Side-chain swaps in a minibinder against an anti-sigma factor antagonist

The starting design was a helical minibinder of 86 residues, modelled against a mostly helical face of the anti-sigma factor antagonist from an Oscillospiraceae bacterium.

Starting binder: SPIEKLPPKLQPLALMIGSIGENFDGIEEIAKIFDESKSLKEFFEELKKKAKSPIVKFMIGLQKDLVKKENITKEEVKEVLEVLLQ

Target: MKMQKDVTFSENEKTLIAYIKCDIDHHTARRMREKIDSELFLKKPQLLIIDFSDVGFMDSSGLGLILGRVERATALRASVRVVGLSPTLMKLVRLAGIERVPNLSVSK

Predicted structure:
């Protein structure tokens, strides 16, 4: 549905889960960033999980989305976990060195 | 993706530079800093100076390390930036 949100959320105790619902480019990444940051500020979780299970494609803006969330979550004393990356997207994340960033874990 | 058309040794650099574009005034600002720099050493120094976040400074460090490791030339960095500006 064209009105489907680009990111949706659930909360589980001290965990906030952001489900990415569309492919990521510089337009969608900007909107996702704003929505995730608002939820981080409001909910103040200990852990942010960004779930990429529904993401078929992302450009470098998707990598920037991850980096920016680590920065914001760190300032709020939360950690970040990225899950659900396809094998292709996992390769992009590893090539860009993203998993070497402190306070970030990348898993299935 | 236009990054896939780059030589394999340049593709990680393109991803790394692209990932920090939003912390600058787009790739256009990074390209301007590149054009105004006389060397890759000066380029990375100016990028770090203008970066406002420790995460972005960390990523710039990774870019510099990759350039050294792979013996990437200033002309090859230019090629990366041209692809990213498409």
């Amino acid at each position: 549905m064209k009105m489907q949100k680009d990111v949706t959320f659930s909360e589980n105790e001290k965990t906030l889960i952001a489900y990415i619902k569309c492919d990521i480019d510089h337009h969608t990444a900007r909107r996702m960033r704003e929505k995730i940051d608002s939820e981080l500020f409001l909910k103040k979780p200990q852990l942010l999980i960004i779930d990429f299970s529904d993401v078929g494609f992302m450009d470098s803006s998707g990598l920037g989305l991850i980096l920016g969330r680590v920065e914001r979550a760190t300032a709020l004393r939360a950690s970040v976990r990225v899950v659900g990356l396809s094998p292709t997207l996992m390769k992009l994340v590893r090539l860009a060195g993203i998993e070497r960033v402190p306070n970030l874990s990348v898993s299935k | 993706s236009p990054i896939e058309k780059l030589p394999p040794k340049l593709q990680p650099l393109a991803l790394m530079i692209g990932s920090i574009g939003e912390n600058f005034d787009g790739i256009e600002e990074i390209a301007k800093i590149f054009d105004e720099s006389k060397s890759l050493k000066e380029f990375f120094e100016e990028l770090k100076k203008k970066a406002k976040s420790p995460i972005v400074k960390f990523m710039i460090g990774l870019q510099k390390d990759l350039v050294k490791k792979e013996n990437i030339t200033k002309e090859e960095v230019k090629e990366v930036l041209e692809v990213l500006l498409q």

From binder helix 1, P12 rested on target L95, L15 on target L63 and L92, M16 on target A96 and S19 on target L63, while E22 formed a salt bridge with target R33. From helix 4, I55, F58, M59 and L62 covered target L67, E71, G97, I98, R100 and V101. The binder's loop residue S53 hydrogen-bonded to target E71.

All structures and binding changes described here were computed predictions, not measurements. Each candidate was built on and compared with the working design, the best one so far.

Candidate 1 combined S19N, F58L and L62P. S19 had touched target L63, F58 target R100 and V101, and L62 target G97 and R100. The bottom line was much poorer predicted binding. No reliable pose emerged. Proline may have disrupted helix 4, although its effect could not be separated from the other swaps.

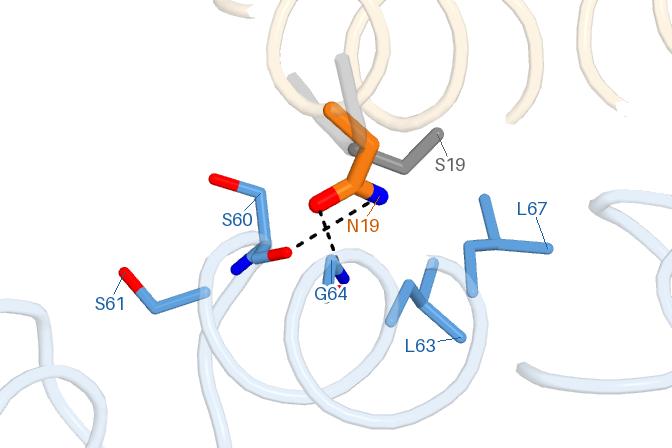
S19N near target S60, L63, G64 and L67, with the old side chain gray, the new one orange and target residues blue. In every panel, a dashed line is a polar contact in that particular model; only those that persist from model to model count as bonds in the text.

Candidate 2 paired S19N, beside target L63, with M59E, replacing a methionine that lay against target L67 and I98. Carrying both, the binder was predicted to attach far less firmly. It could not be placed with confidence. Burying a carboxylate among hydrophobic residues was a plausible cost, but N19 may also have contributed.

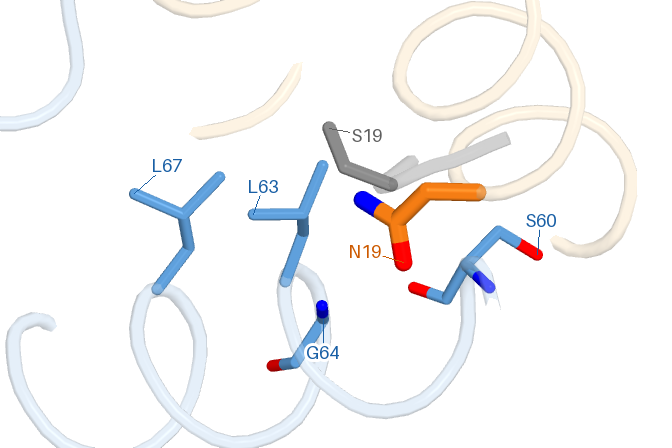
S19N beside target S60, L63, G64 and L67.

Candidate 3 made the single swap L62M, where leucine had met target G97 and R100. With it, the complex was expected to be about as stable as before, and the swap was not kept. M62 touched only R100, while binder L15 gained target L95 and A96. This site apparently accepted either medium-sized nonpolar side chain.

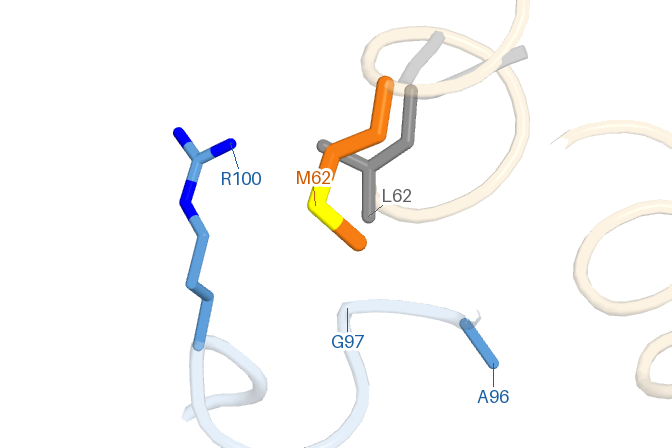
L62M beside target A96, G97 and R100.

Candidate 4 introduced L15M, M16K and I55Y. L15 had contacted target L63 and L92, M16 target A96, and I55 target L67 and E71. The net prediction was poorer binding. No dependable pose was available to explain it, though a lysine facing nonpolar A96 was one possible cause.

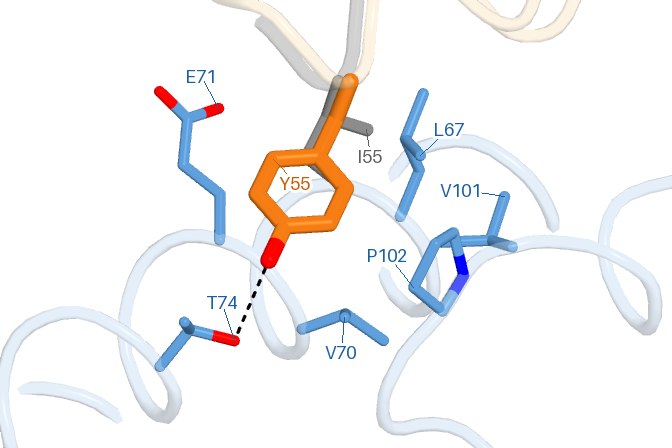
I55Y among target L67, V70, E71, T74, V101 and P102.

Candidate 5 carried S53M, replacing the serine that hydrogen-bonded to target E71. The binder was predicted to attach more firmly, and this became the working design. M53 lay against E71, which now formed a hydrogen bond with the backbone of binder I55. The methionine may have helped position the glutamate for that bond.

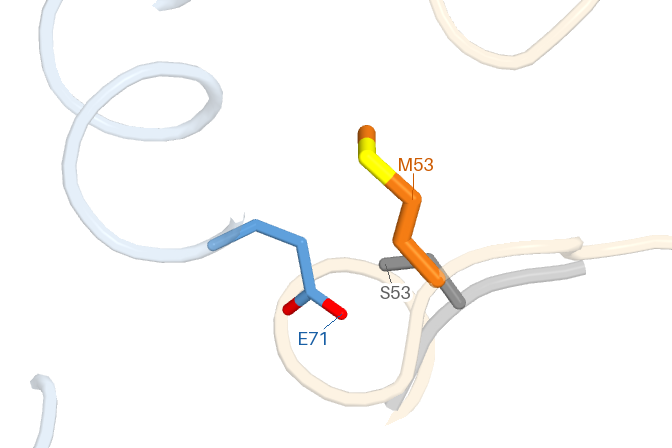
S53M beside target E71.

Candidate 6 brought together L15F, M16Y and M59Q. In the working design, L15 touched target L63, L92 and L95, M16 target A96, and M59 target L67. With these swaps, the modelled complex was much less stable. It had no trustworthy pose. Two aromatic rings may have crowded the helix 1 contact, and glutamine may have been too polar for L67.

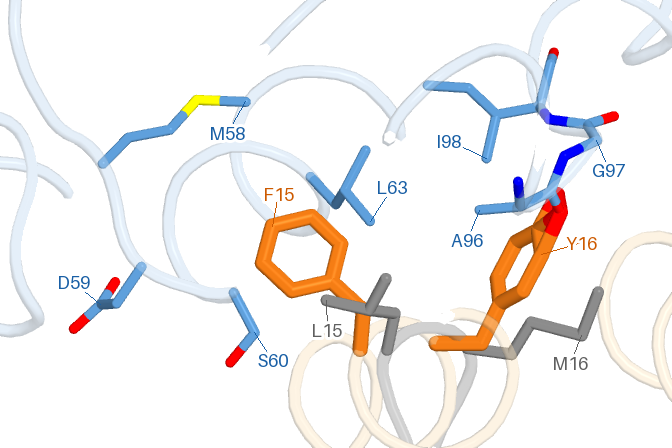
L15F and M16Y near target S60, L63, A96, G97 and I98.

Candidate 7 tested I55M, at an isoleucine nestled against target L67, V70, E71 and V101. The computed result was far poorer binding. M55 lost L67 but kept the other contacts, including the backbone hydrogen bond to E71. A flexible chain may have fitted less snugly, but the contacts did not explain so large a loss.

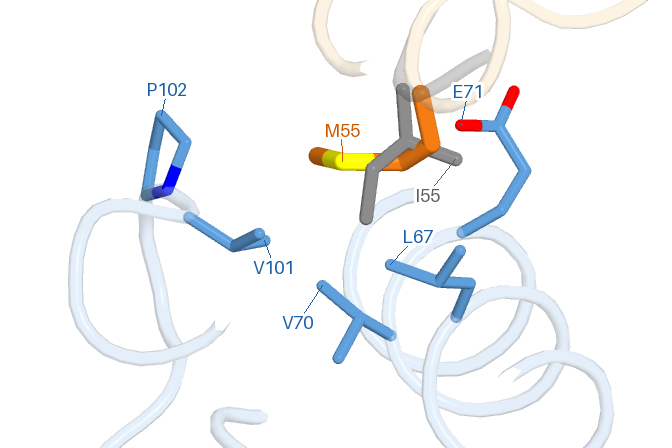
I55M among target L67, V70, E71, V101 and P102.

Candidate 8 combined M53S, at the methionine resting on target E71, with L81I, at a helix 5 position lacking any consistent target contact. Carrying these, the binder was expected to hold less firmly. S53 regained its hydrogen bond to E71, but the backbone bond from binder I55 disappeared, as did the contact between binder L62 and target R100. The return to serine was the likelier cause, since it undid candidate 5.

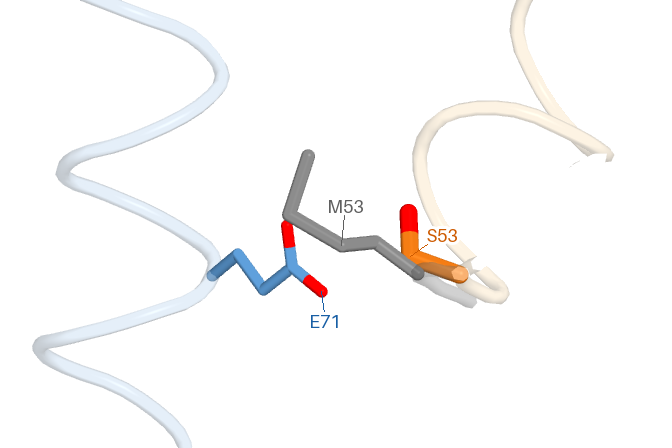
M53S beside target E71.

Candidate 9 joined M53S to M59Y and L62M, at residues that had touched target E71, L67 and R100, respectively. With all three, the complex was predicted to be far more stable, and it became the working design. Y59 lay against target L67, I98 and V101 and hydrogen-bonded to the backbone of target A96. M62 covered target G97 and R100, and S53 stayed against E71. Binder I55 lost L67, V101 and its backbone bond.

This sequence differed from candidate 3, which had matched the start, only by M59Y, so the tyrosine accounted for the gain in this background. Its ring probably filled a hydrophobic hollow while its hydroxyl satisfied a backbone polar group.

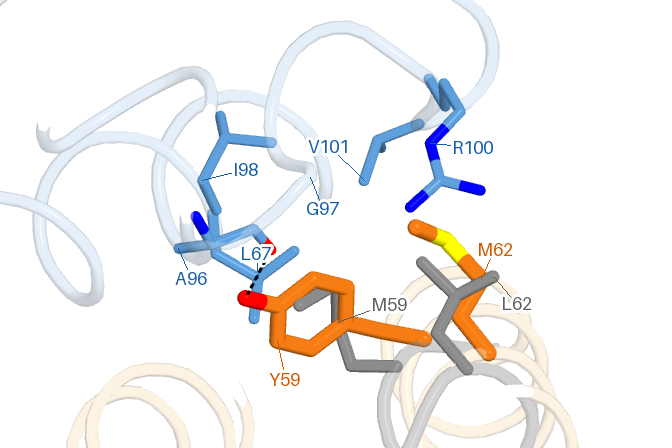
M59Y and L62M among target L67, A96, G97, I98, R100 and V101.

Candidate 10 made M16P and F58I, where M16 had touched target A96 and F58 target P102. The bottom line was much weaker predicted binding. Both new residues kept those partners, but binder M62 lost target G97. Proline may have distorted helix 1, or isoleucine may have covered P102 less well than a ring.

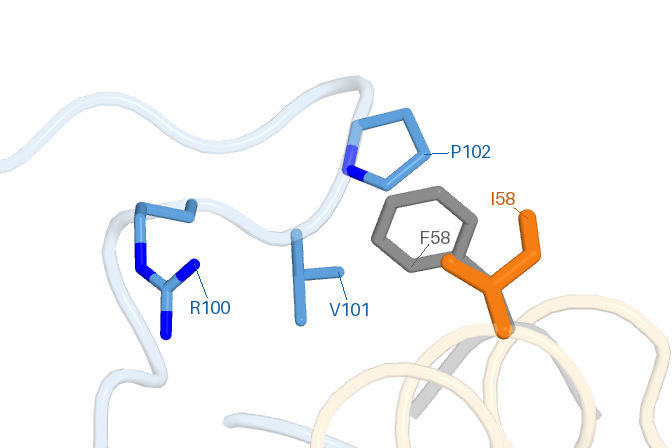
F58I beside target R100, V101 and P102.

Candidate 11 tested Y59W, replacing the tyrosine that touched target L67, I98 and V101 and bonded to the A96 backbone. Carrying tryptophan, the binder was predicted to attach far less firmly. W59 touched all four residues and target G97 as well, but made no hydrogen bond. Broader contact apparently could not make up for the lost bond or the added bulk.

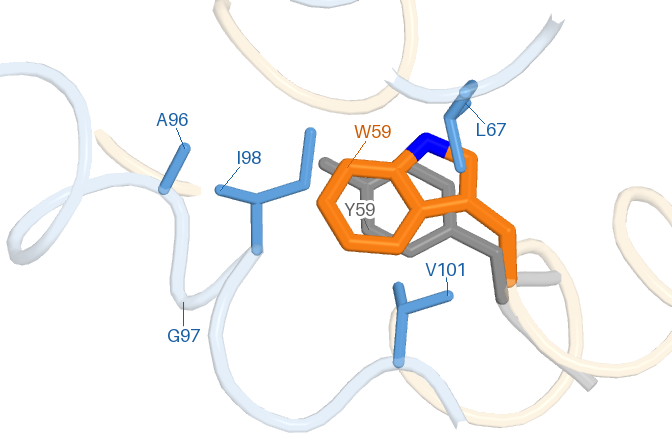
Y59W among target L67, A96, G97, I98 and V101.

Candidate 12 paired L15I with M16L. L15 had lain against target L63, L92 and L95, and M16 against target A96. Once the binder acquired both, the complex was expected to be much less stable. No reliable pose remained. Both swaps preserved hydrophobicity and altered branching, which suggested that shape mattered at one or both positions.

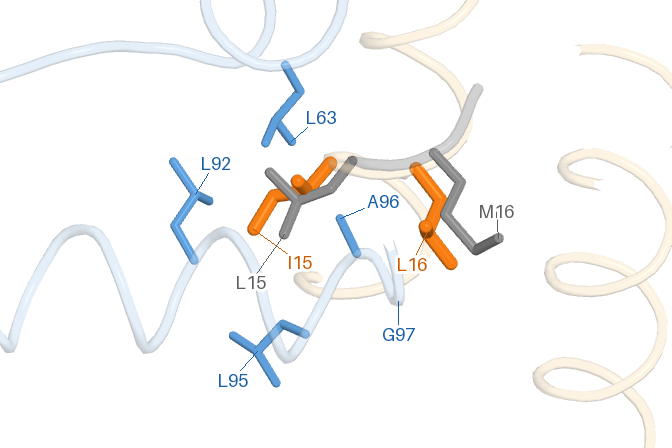
L15I and M16L near target L63, L92, L95 and A96.

Candidate 13 introduced M62R, where methionine had covered target G97 and R100. The prediction came down to poorer binding. R62 still touched R100, bringing two positive charges together, and repulsion was the likely penalty. Binder M16 also lost target A96, and binder I55 lost target E71, although some nonpolar contacts formed elsewhere.

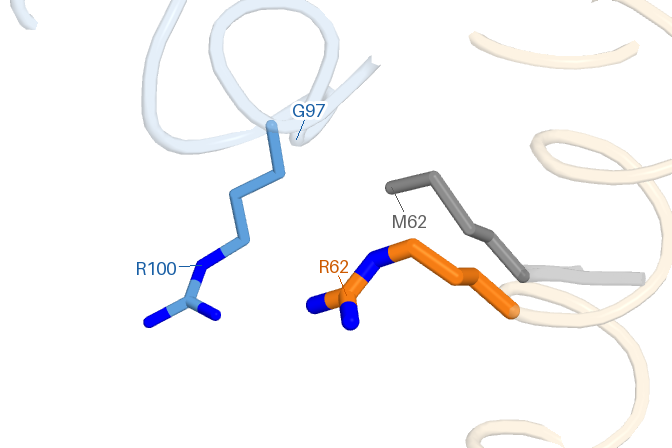
M62R beside target G97 and R100.

Candidate 14 combined L15W, Y59Q and M62R. L15 had touched target L63, L92 and L95, Y59 target L67, A96, I98 and V101, and M62 target G97 and R100. So altered, the binder was modelled as holding far less firmly. W15 spread to target D59, S60 and A96 but left L95, and Q59 kept only L67 and V101. R62 bonded to the G97 backbone while remaining near the like charge of R100. Losing the tyrosine probably mattered, though no swap was isolated.

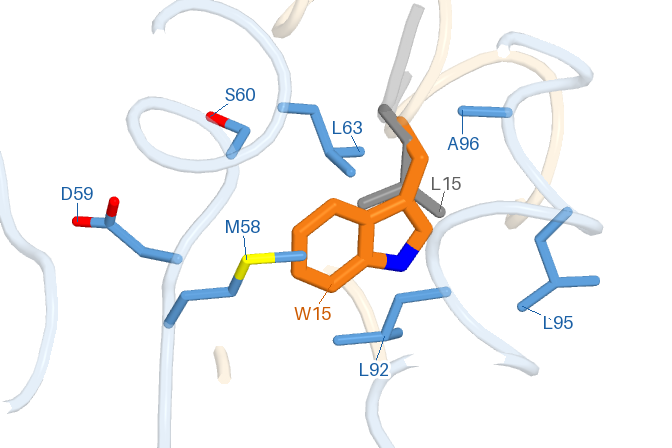
L15W among target D59, S60, L63, L92, L95 and A96.

Candidate 15 made M16N alone, at the methionine facing target A96. With asparagine there, the computed complex was far less stable. N16 still reached A96, while binder M62 lost target G97. A short polar amide was presumably a poor cover for this nonpolar spot.

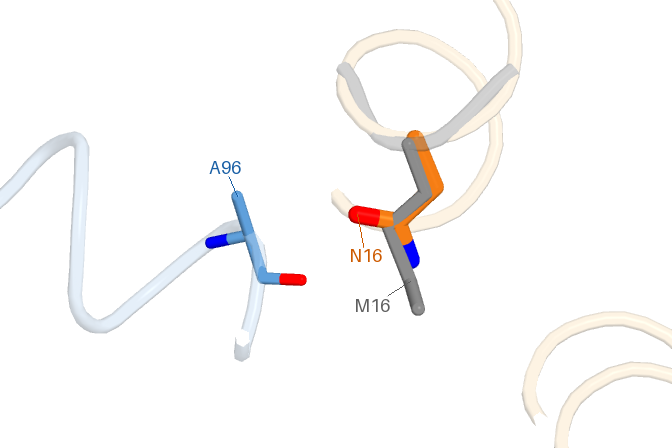
M16N beside target A96.

Candidate 16 paired V56N with Y59S. V56 had no lasting target contact, whereas Y59 engaged target L67, A96, I98 and V101. The overall result was much poorer predicted binding. Neither new residue held a contact with the target. Binder I55 and F58 picked up nearby contacts, but these probably could not compensate for the space vacated by the ring.

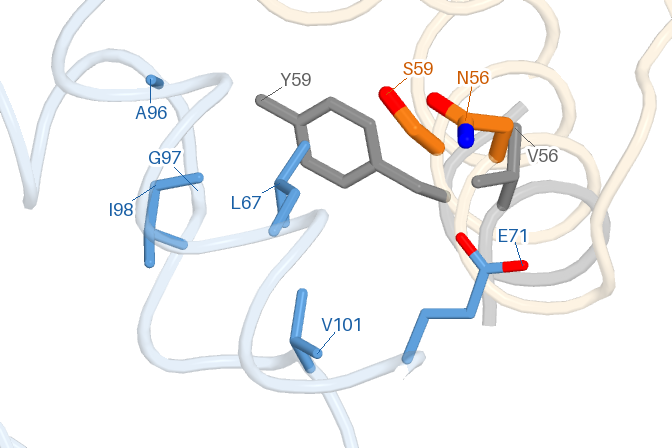
Y59S and V56N near target L67, E71, A96, I98 and V101.

Candidate 17 introduced S19A, N23H and I55H. S19 had touched target L63, N23 had grazed target E71, and I55 had rested on target V70 and E71. Carrying the three, the binder was expected to attach about as firmly, and the working design was unchanged. A19 kept L63, H23 brushed target G64, L67 and G68, and H55 kept both partners while adding a hydrogen bond to target T74. That bond may only have repaid the cost of shedding water, or the swaps may have offset one another.

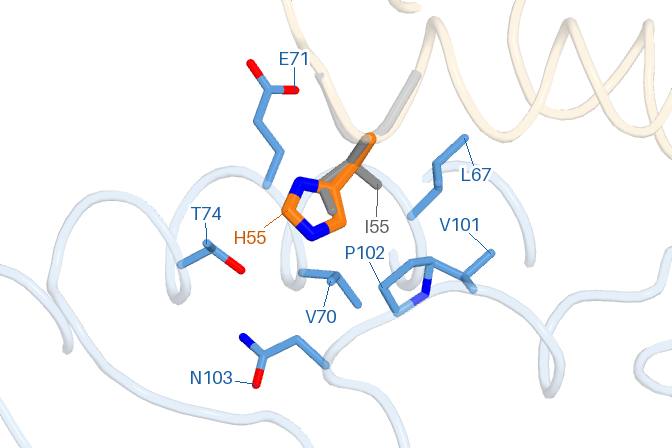
I55H among target V70, E71, T74, V101 and P102.

Candidate 18 combined S19A, at the serine against target L63, with I20L, at an isoleucine that skimmed target L67. With both, the complex was predicted to be more stable, and the swaps were kept. Local contacts were unchanged, but binder E22 gained a salt bridge with target R69 and binder I55 reached target P102. Alanine may have suited L63 better than a hydroxyl did, or leucine may have let the helix settle differently. Neither was tested alone.

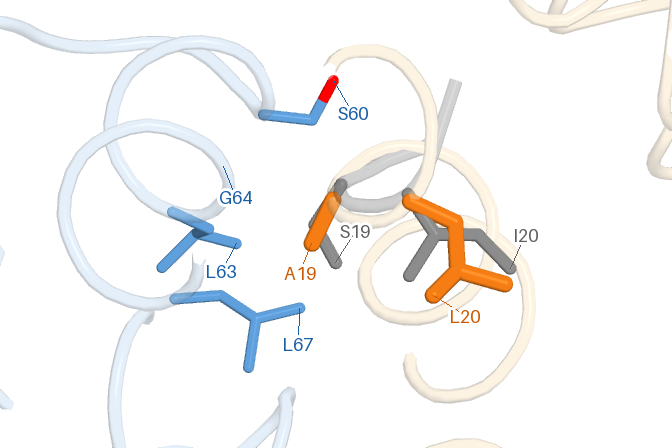
S19A and I20L near target S60, L63, G64 and L67.

Candidate 18 was the best design overall, carrying S19A, I20L, M59Y and L62M relative to the start. Its interface was modelled with confidence, and its predicted binding was far better than that of the starting design.

Final binder: SPIEKLPPKLQPLALMIGALGENFDGIEEIAKIFDESKSLKEFFEELKKKAKSPIVKFYIGMQKDLVKKENITKEEVKEVLEVLLQ

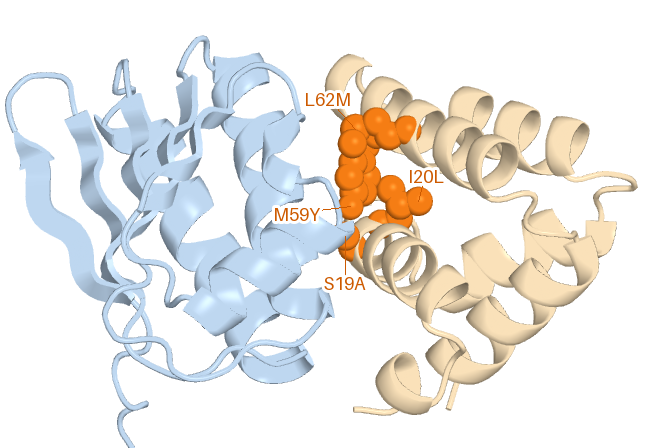
The whole final complex, with the target pale blue, the binder pale orange and side chains that differ from the start as orange spheres.

The predictions favored a closely fitted nonpolar surface with a few well-placed polar groups. The clearest preference was tyrosine at binder position 59, with its ring against target L67, I98 and V101 and a hydrogen bond to the A96 backbone. Methionine and tryptophan both fell well short of it. On helix 1, the favored residues were L15 against target L63, L92 and L95, M16 over target A96, and A19 together with L20. Binder P12 on target L95, F58 on target P102 and the acidic E22 near target R33 and R69 rounded out this surface.

Binder position 62 suited leucine or methionine. Position 55 suited isoleucine, tolerated histidine alongside other swaps, and did poorly with methionine. At position 53, methionine helped in an earlier background but was never tried with Y59. The predictions argued against a positive charge beside target R100 and a polar residue at binder position 16. On the weaker evidence of combined swaps, they also disfavored reshaping binder L15, placing small polar or charged side chains at position 59, and introducing proline at positions 16 or 62 of the contact helices.